Target, a nucleotidyltransferase from Bacillota: MNFGLPEHILQAILKELKKRENITRAVIFGSRAANNYQYNSDIDLAVYCEGKLPSGLWVDLDEAAGIYKVDLVDMDSHLDEKLRRRIEEQGVEIYRRR

Starting minibinder: SKRIIEIIIKKLKKLLRKFRRRRREIIRRYAANGDDDDSYYYYYYELIIIFIRIIREMLILLVQILEQQ

Predicted structure:
Amino acid sequence: MNFGLPEHILQAILKELKKRENITRAVIFGSRAANNYQYNSDIDLAVYCEGKLPSGLWVDLDEAAGIYKVDLVDMDSHLDEKLRRRIEEQGVEIYRRR
Amino acid sequence: SKRIIEIIIKKLKKLLRKFRRRRREIIRRYAANGDDDDSYYYYYYELIIIFIRIIREMLILLVQILEQQ
């Protein structure tokens, strides 16, 4: 199972990421990446962007995720260094722009 | 009782869609107004976010119940 998510949810998230040309990478981190999640665990999603985070991305991802909640992190913003390290060490890449 | 649970899920999904549309409407108005200091819309927006969270949590529980039967 992909992070404990229904396949159609994961594919819907990927579809939204692909729509934005300036998103270069995305990783899932946190409990779903560590295989330590519950039925209502958030989808912790980190994105890497060229330039600004795309307008409306968080709302589109929230709706694509259906009943699941997406916690979106912009890796190119000001981040707590412990969080950045956790994402970089534990994150599982789900999307990379070609 | 599976039928009753399925009916509740359908109604909650409709309600979730309604609140998500309201959220987009509020976001659109903030983008158009820029620095408009409208605390009424800010308070209303927070209520919408809370309702979306509650409805989502209820849906997760109900869907899980159906899948375990």
């Amino acid at each position: 199972m992909n992070f404990g998510l229904p396949e159609h949810i994961l594919q819907a998230i990927l579809k939204e990421l692909k729509k934005r040309e300036n998103i270069t990478r995305a990783v899932i981190f946190g409990s779903r990446a560590a295989n330590n999640y519950q039925y209502n665990s958030d989808i912790d999603l980190a994105v890497y962007c060229e330039g600004k985070l795309p307008s409306g991305l968080w709302v589109d991802l929230d709706e694509a995720a259906g009943i699941y909640k997406v916690d979106l992190v912009d890796m190119d913003s000001h981040l707590d260094e412990k969080l950045r390290r956790r994402i970089e060490e534990q994150g599982v890449e789900i999307y990379r722009r070609r | 009782s599976k039928r009753i649970i399925e009916i509740i899920i359908k109604k909650l999904k409709k309600l979730l869609r309604k609140f998500r549309r309201r959220r987009r409407e509020i976001i659109r108005r903030y983008a158009a107004n820029g620095d408009d200091d409208d605390s009424y819309y800010y308070y209303y927006y927070e209520l919408i976010i809370i309702f979306i969270r509650i409805i989502r949590e209820m849906l997760i529980l109900l869907v899980q119940i159906l899948e375990q039967q």

None of these binders was made or assayed; all structures and binding effects are predictions.

## Design 1: Ile60Leu

Ile60, on the binder's second helix, lay against the target's loop residues Tyr39, Asn40 and Ile67. With leucine there, the design ranked far higher and became the current lead. Leu60 kept those contacts and also reached target Tyr68. The two side chains are equal in size, so the gain probably came from shape, perhaps helped by leucine's greater preference for helices.

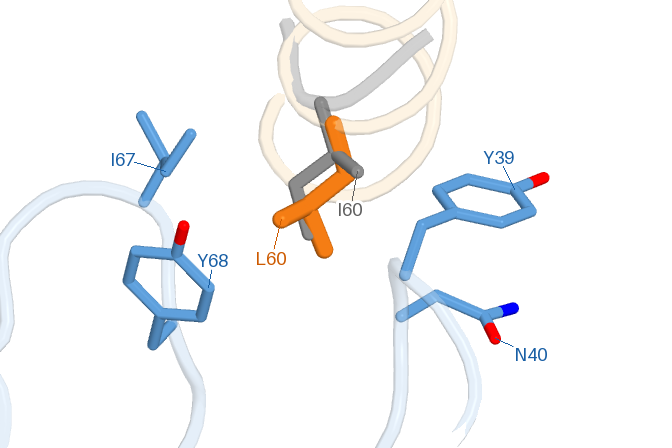
Ile60Leu, with the old side chain in gray, the new one in orange, and target Tyr39, Asn40, Ile67 and Tyr68 in blue. Only one of the repeated predictions is pictured each time, with dashes for its possible hydrogen bonds; the discussion ignores those that don't recur across predictions.

## Design 2: Gln64Ile

One helical turn further along, binder Gln64 rested against target Tyr39. Isoleucine was predicted to diminish binding greatly, and the complex could not be modelled reliably. This position may need a polar group.

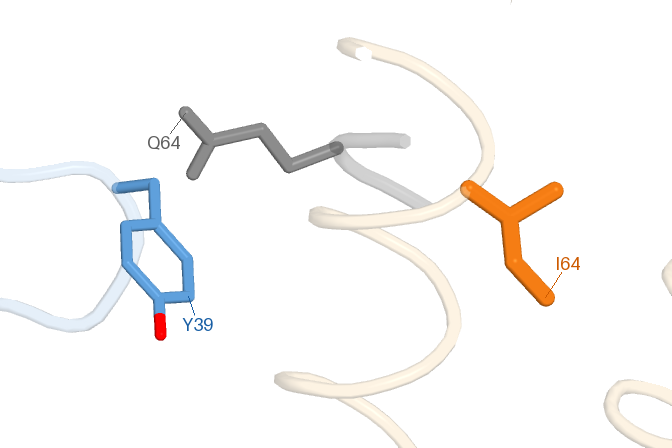
Gln64Ile laid onto the earlier pose, beside target Tyr39.

## Design 3: Leu60Val

The current lead's Leu60 touched target Tyr39, Asn40, Ile67 and Tyr68. Predicted affinity decreased sharply with valine. The Tyr68 contact disappeared, as did a hydrogen bond from binder Glu57 to target Asn40, suggesting that valine was too short to fill the site.

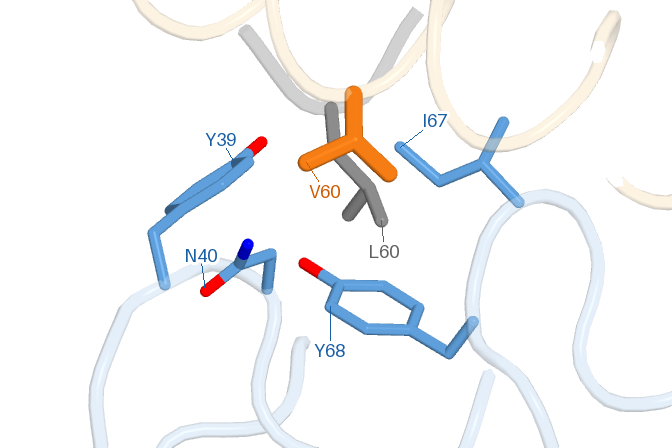
Leu60Val with target Tyr39, Asn40, Ile67 and Tyr68.

## Design 4: Gln64Leu

Leucine replaced binder Gln64, the neighbor of target Tyr39. The design ranked far lower and had no dependable binding pose. Since leucine suits helices well, the loss of polarity seemed a likelier cause than helix strain.

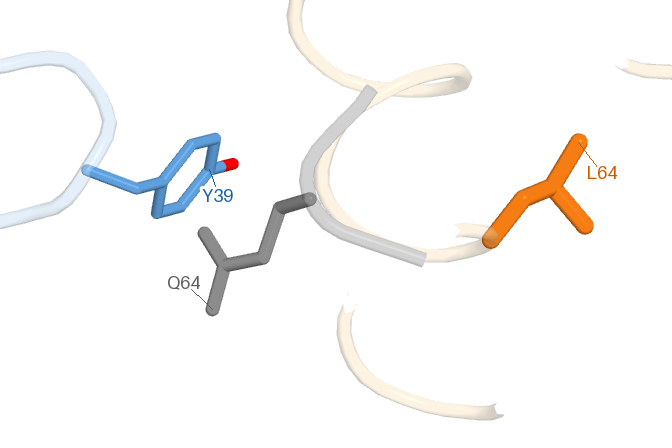
Gln64Leu laid onto the earlier pose, beside target Tyr39.

## Design 5: Val63Leu

Val63, on the binder's second helix, made a hydrophobic contact with target Ile67. Its replacement by leucine was predicted to be strongly deleterious. Although larger, leucine only grazed Ile67, so it may have given up packing that mattered in this version of the binder.

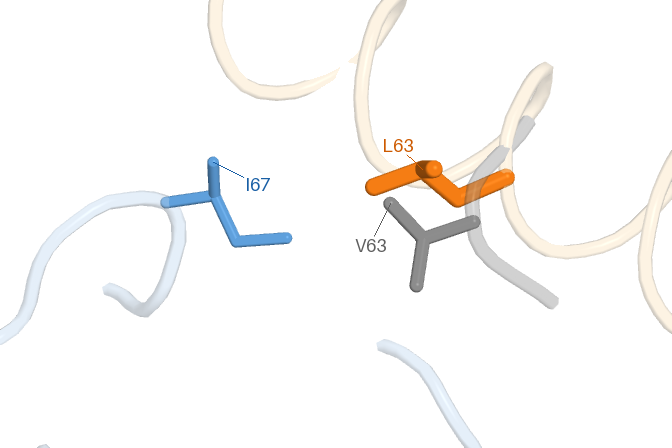
Val63Leu next to target Ile67.

## Design 6: Glu57Tyr

Glu57, also on the binder's second helix, formed a hydrogen bond with target Asn40. The tyrosine variant was predicted to bind more weakly. The ring found no consistent partner, and binder Leu61 lost its contact with target Tyr39; the losses together may explain the decline.

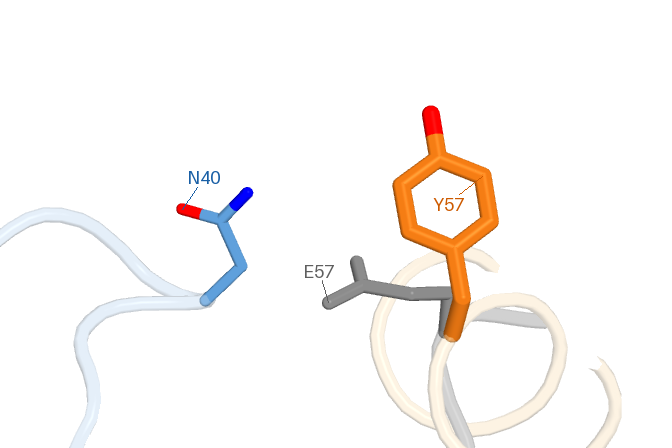
Glu57Tyr next to target Asn40.

## Design 7: Leu16Tyr + Arg20Glu

On the binder's first helix, Leu16 just brushed target Gly66. Nearby Arg20 formed a salt bridge with target Asp62, hydrogen-bonded to the backbone of Asp62 and Gly66, and lay against Glu63. Replacing both greatly decreased predicted affinity and left no reliable pose. The acidic patch plausibly repelled glutamate, but the bulkier tyrosine could also have contributed.

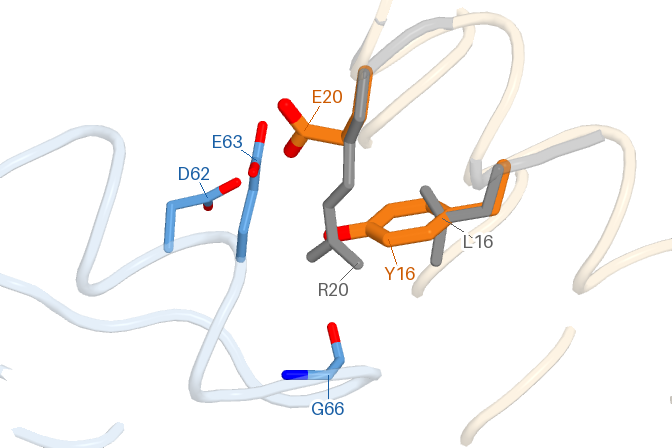
Leu16Tyr + Arg20Glu laid onto the earlier pose, with target Asp62, Glu63 and Gly66.

## Design 8: Arg23Ala

From the first helix, binder Arg23 formed salt bridges with target Asp62 and Glu63 and leaned on Trp58. The alanine design ranked far lower, and its placement on the target was uncertain. Alanine has neither charge nor reach, so it probably removed an anchor to the target's acidic helix.

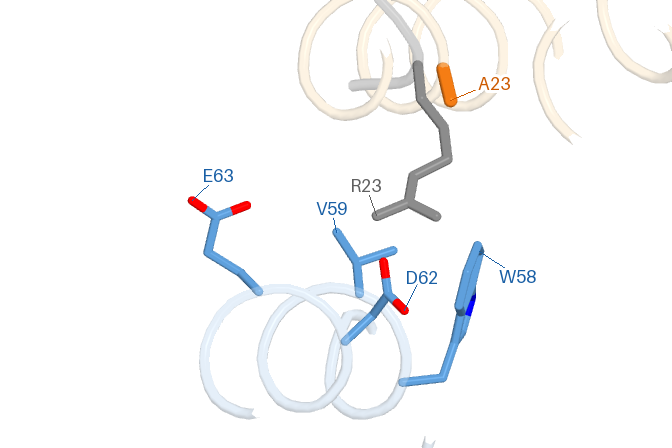
Arg23Ala with target Trp58, Val59, Asp62 and Glu63.

## Design 9: Asp35Gln

Asp35 sat in a binder loop, without lasting contact with the target. Glutamine was predicted to diminish binding markedly. The pose shifted, and the new side chain skimmed target Pro6 and Tyr68. These faint contacts did not explain so large a loss.

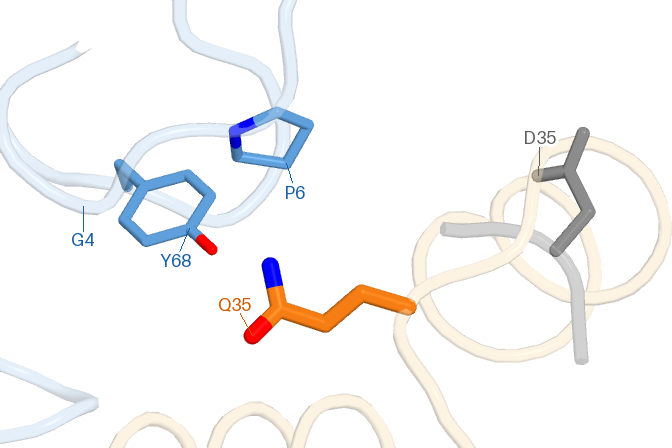
Asp35Gln with target Gly4, Pro6 and Tyr68, the old binder laid onto the new pose.

## Design 10: Arg56Trp

Arg56, on the binder's second helix, formed a salt bridge with target Asp62 and ran along Ile67, Tyr68 and Lys69. With tryptophan, the binder was predicted to bind far more weakly. No trustworthy pose emerged, probably because a rigid, neutral ring could supply neither the charge nor the flexible fit.

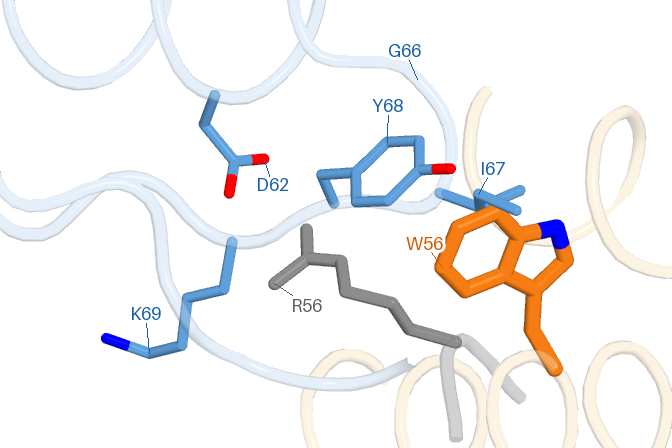
Arg56Trp laid onto the earlier pose, with target Asp62 and Gly66 through Lys69.

## Design 11: Arg20Gln + Leu59Phe

Binder Arg20 engaged target Asp62, Glu63 and Gly66, while Leu59 on the second helix touched target Ile67. The pair of replacements was predicted to be strongly deleterious and gave no credible pose. Lost charge, added bulk or both could have been responsible.

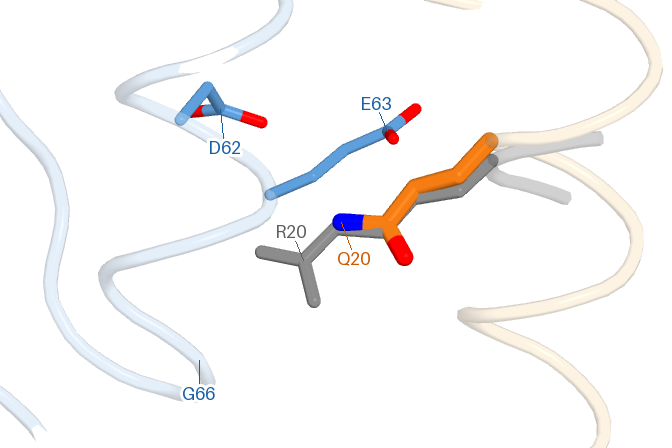
Arg20Gln with target Asp62, Glu63 and Gly66.

## Design 12: Leu60Phe

Phenylalanine took the place of binder Leu60 among target Tyr39, Asn40, Ile67 and Tyr68. This design ranked far lower. The ring touched the same residues, but binder Glu57 lost its bond to target Asn40, and binder Leu61 its contact with target Tyr39. Reaching Tyr68 was therefore not enough, and the larger ring may have disturbed its neighbors.

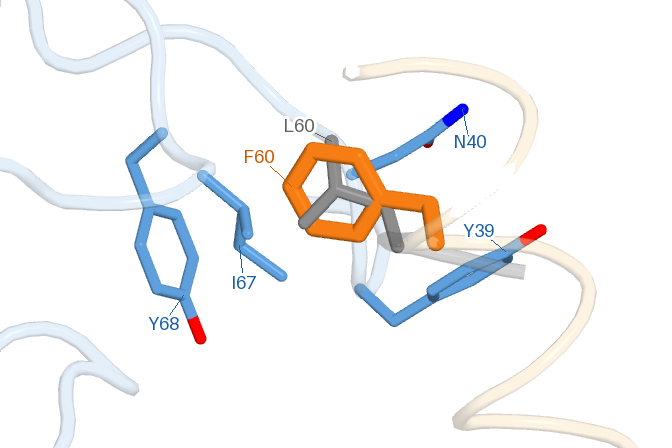
Leu60Phe with target Tyr39, Asn40, Ile67 and Tyr68.

## Design 13: Arg56Gln

Binder Arg56, which linked target Asp62 with the stretch from Ile67 to Lys69, became glutamine. Predicted affinity decreased steeply, and the pose was unresolved. A flexible polar residue had now fared poorly, as tryptophan had, pointing to a need for arginine's charge and length.

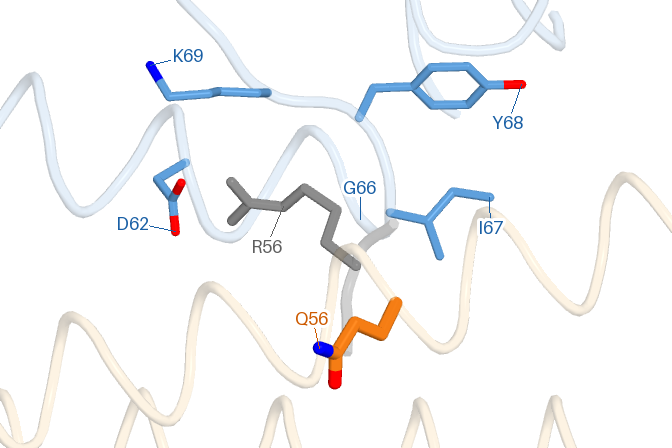
Arg56Gln laid onto the earlier pose, with target Asp62 and Gly66 through Lys69.

## Design 14: Gln64His

Histidine replaced binder Gln64 against target Tyr39. It was predicted to boost binding and joined Leu60 in the current lead. His64 still touched only Tyr39, so no new partner explained the gain. Its ring may suit the tyrosine while retaining the polarity that isoleucine and leucine lacked.

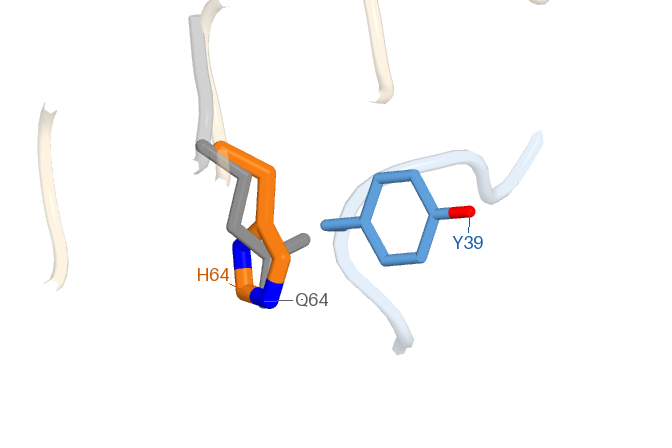
Gln64His beside target Tyr39.

## Design 15: Leu61Asp

Leu61, on the binder's second helix, also lay against target Tyr39. Aspartate was predicted to be neutral and was not kept. It formed a hydrogen bond with Tyr39, but binder Leu60 lost contact with that ring and binder Glu57 lost its bond to target Asn40. The gain and losses may have cancelled.

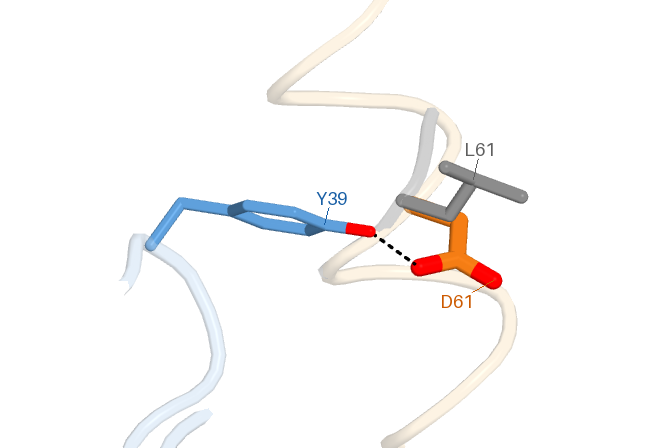
Leu61Asp beside target Tyr39.

## Design 16: Leu59Phe + Leu60Ile

Both binder leucines touched target Ile67, and Leu60 also met target Tyr39, Asn40 and Tyr68. The double replacement ranked far lower. Each position kept its partners, though the bond from binder Glu57 to target Asn40 disappeared. The first design suggested that returning to isoleucine was costly, but phenylalanine's share could not be separated.

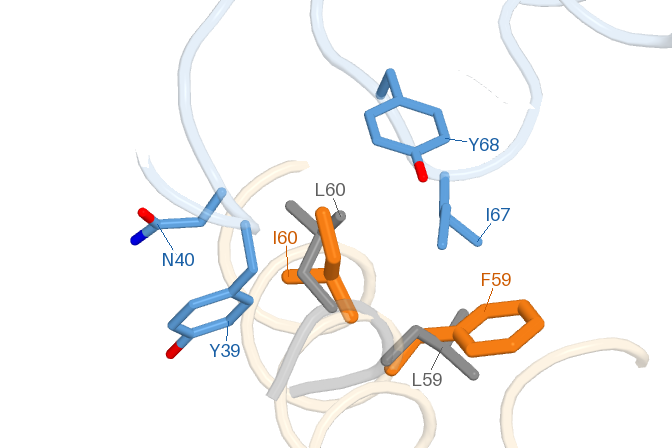
Leu59Phe + Leu60Ile with target Tyr39, Asn40, Ile67 and Tyr68.

## Design 17: Arg24Phe + Arg56Asn

Arg24, on the binder's first helix, formed salt bridges with target Asp60 and Glu63 and touched Val59. Binder Arg56 held target Asp62 and Ile67 through Lys69. With both replaced, the design was predicted to bind more weakly. It adopted a different pose in which neither new residue consistently met the target. Lost charge pairing was a likely cause, although Arg24's own role was not isolated.

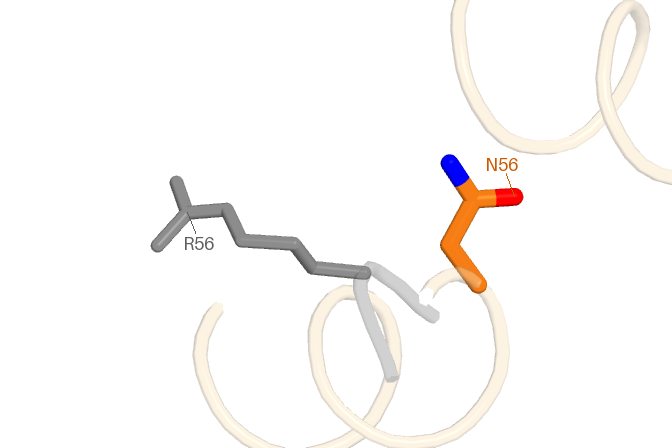
Arg56Asn, the old binder laid onto the new pose, with no target residue near enough to draw.

## Design 18: Arg20Phe + Ile49Gln

Binder Arg20 contacted target Asp62, Glu63 and Gly66, whereas Ile49 on the second helix had no regular partner. Together the replacements were predicted to be beneficial, and both entered the current lead. Phe20 lay against target Glu63, Gln49 lightly brushed target Trp58, and binder Val63 loosened from target Ile67.

Binder Arg56 also gained hydrogen bonds to the target backbone at Asp62, Gly66 and Tyr68. It may have taken over sites vacated by Arg20, but neither replacement could be credited alone.

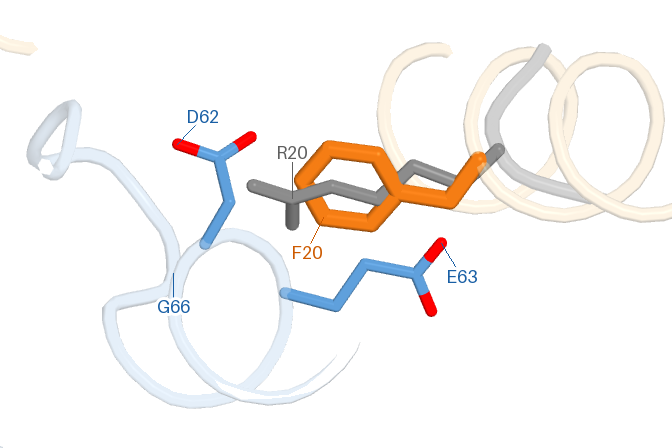
Arg20Phe with target Asp62, Glu63 and Gly66.

## Design 19: Val63Leu

In the current lead, binder Val63 made only glancing contact with target Ile67. Leucine left predicted affinity about unchanged and was not kept. It too only grazed Ile67. Compared with design 5, there was probably little packing left to lose.

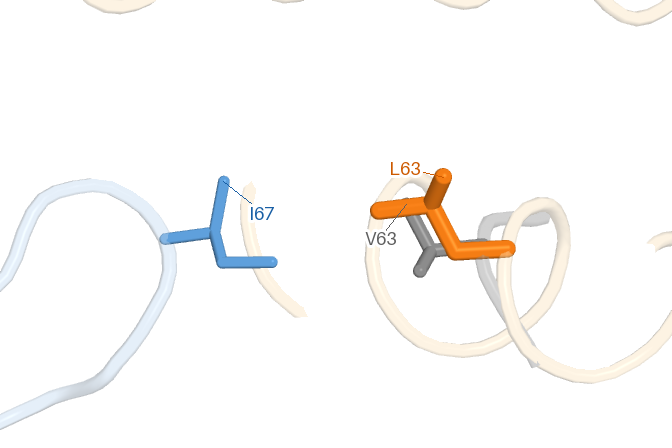
Val63Leu beside target Ile67.

## What the predictions favored

The best design carried Arg20Phe + Ile49Gln + Ile60Leu + Gln64His and ranked far higher than the start, with a confidently modelled interface: SKRIIEIIIKKLKKLLRKFFRRRREIIRRYAANGDDDDSYYYYYYELIQIFIRIIREMLLLLVHILEQQ

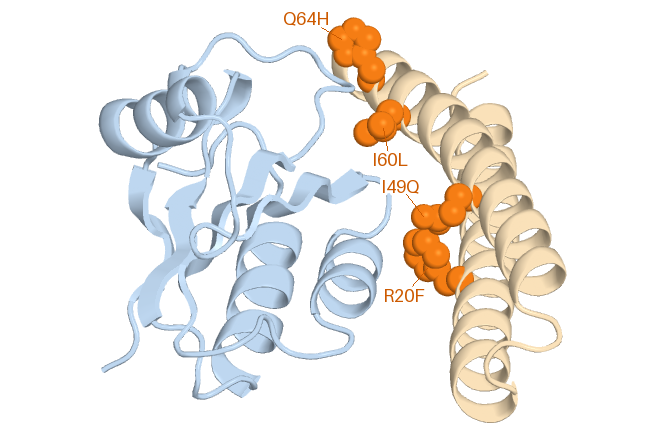
The final complex, with the target in pale blue, the binder in pale orange and the changed side chains as orange spheres.

The predictions favored long, positive side chains facing the target's acidic helix at Asp60, Asp62 and Glu63. Single replacements supported binder Arg23 and Arg56, while the evidence for Arg24 was less direct. Binder Arg53 paired with target Asp42 in the final model but was never varied. Binder position 20 could do without its charge, at least as phenylalanine alongside Gln49.

Against the target's loops around Tyr39 and Ile67, shape appeared decisive. Binder position 60 favored leucine over isoleucine, valine and phenylalanine, and position 64 favored the polar ring of histidine. Binder Leu59, Leu61 and Glu57 completed this patch, with aspartate tolerated at 61.

The predictions argued against removing the binder's charge at 23 or 56, placing aliphatic residues at 64, or adding aromatic bulk at 56, 57 or 60. They also favored keeping Asp35, despite its lack of target contacts, and Val63, where leucine was at best neutral.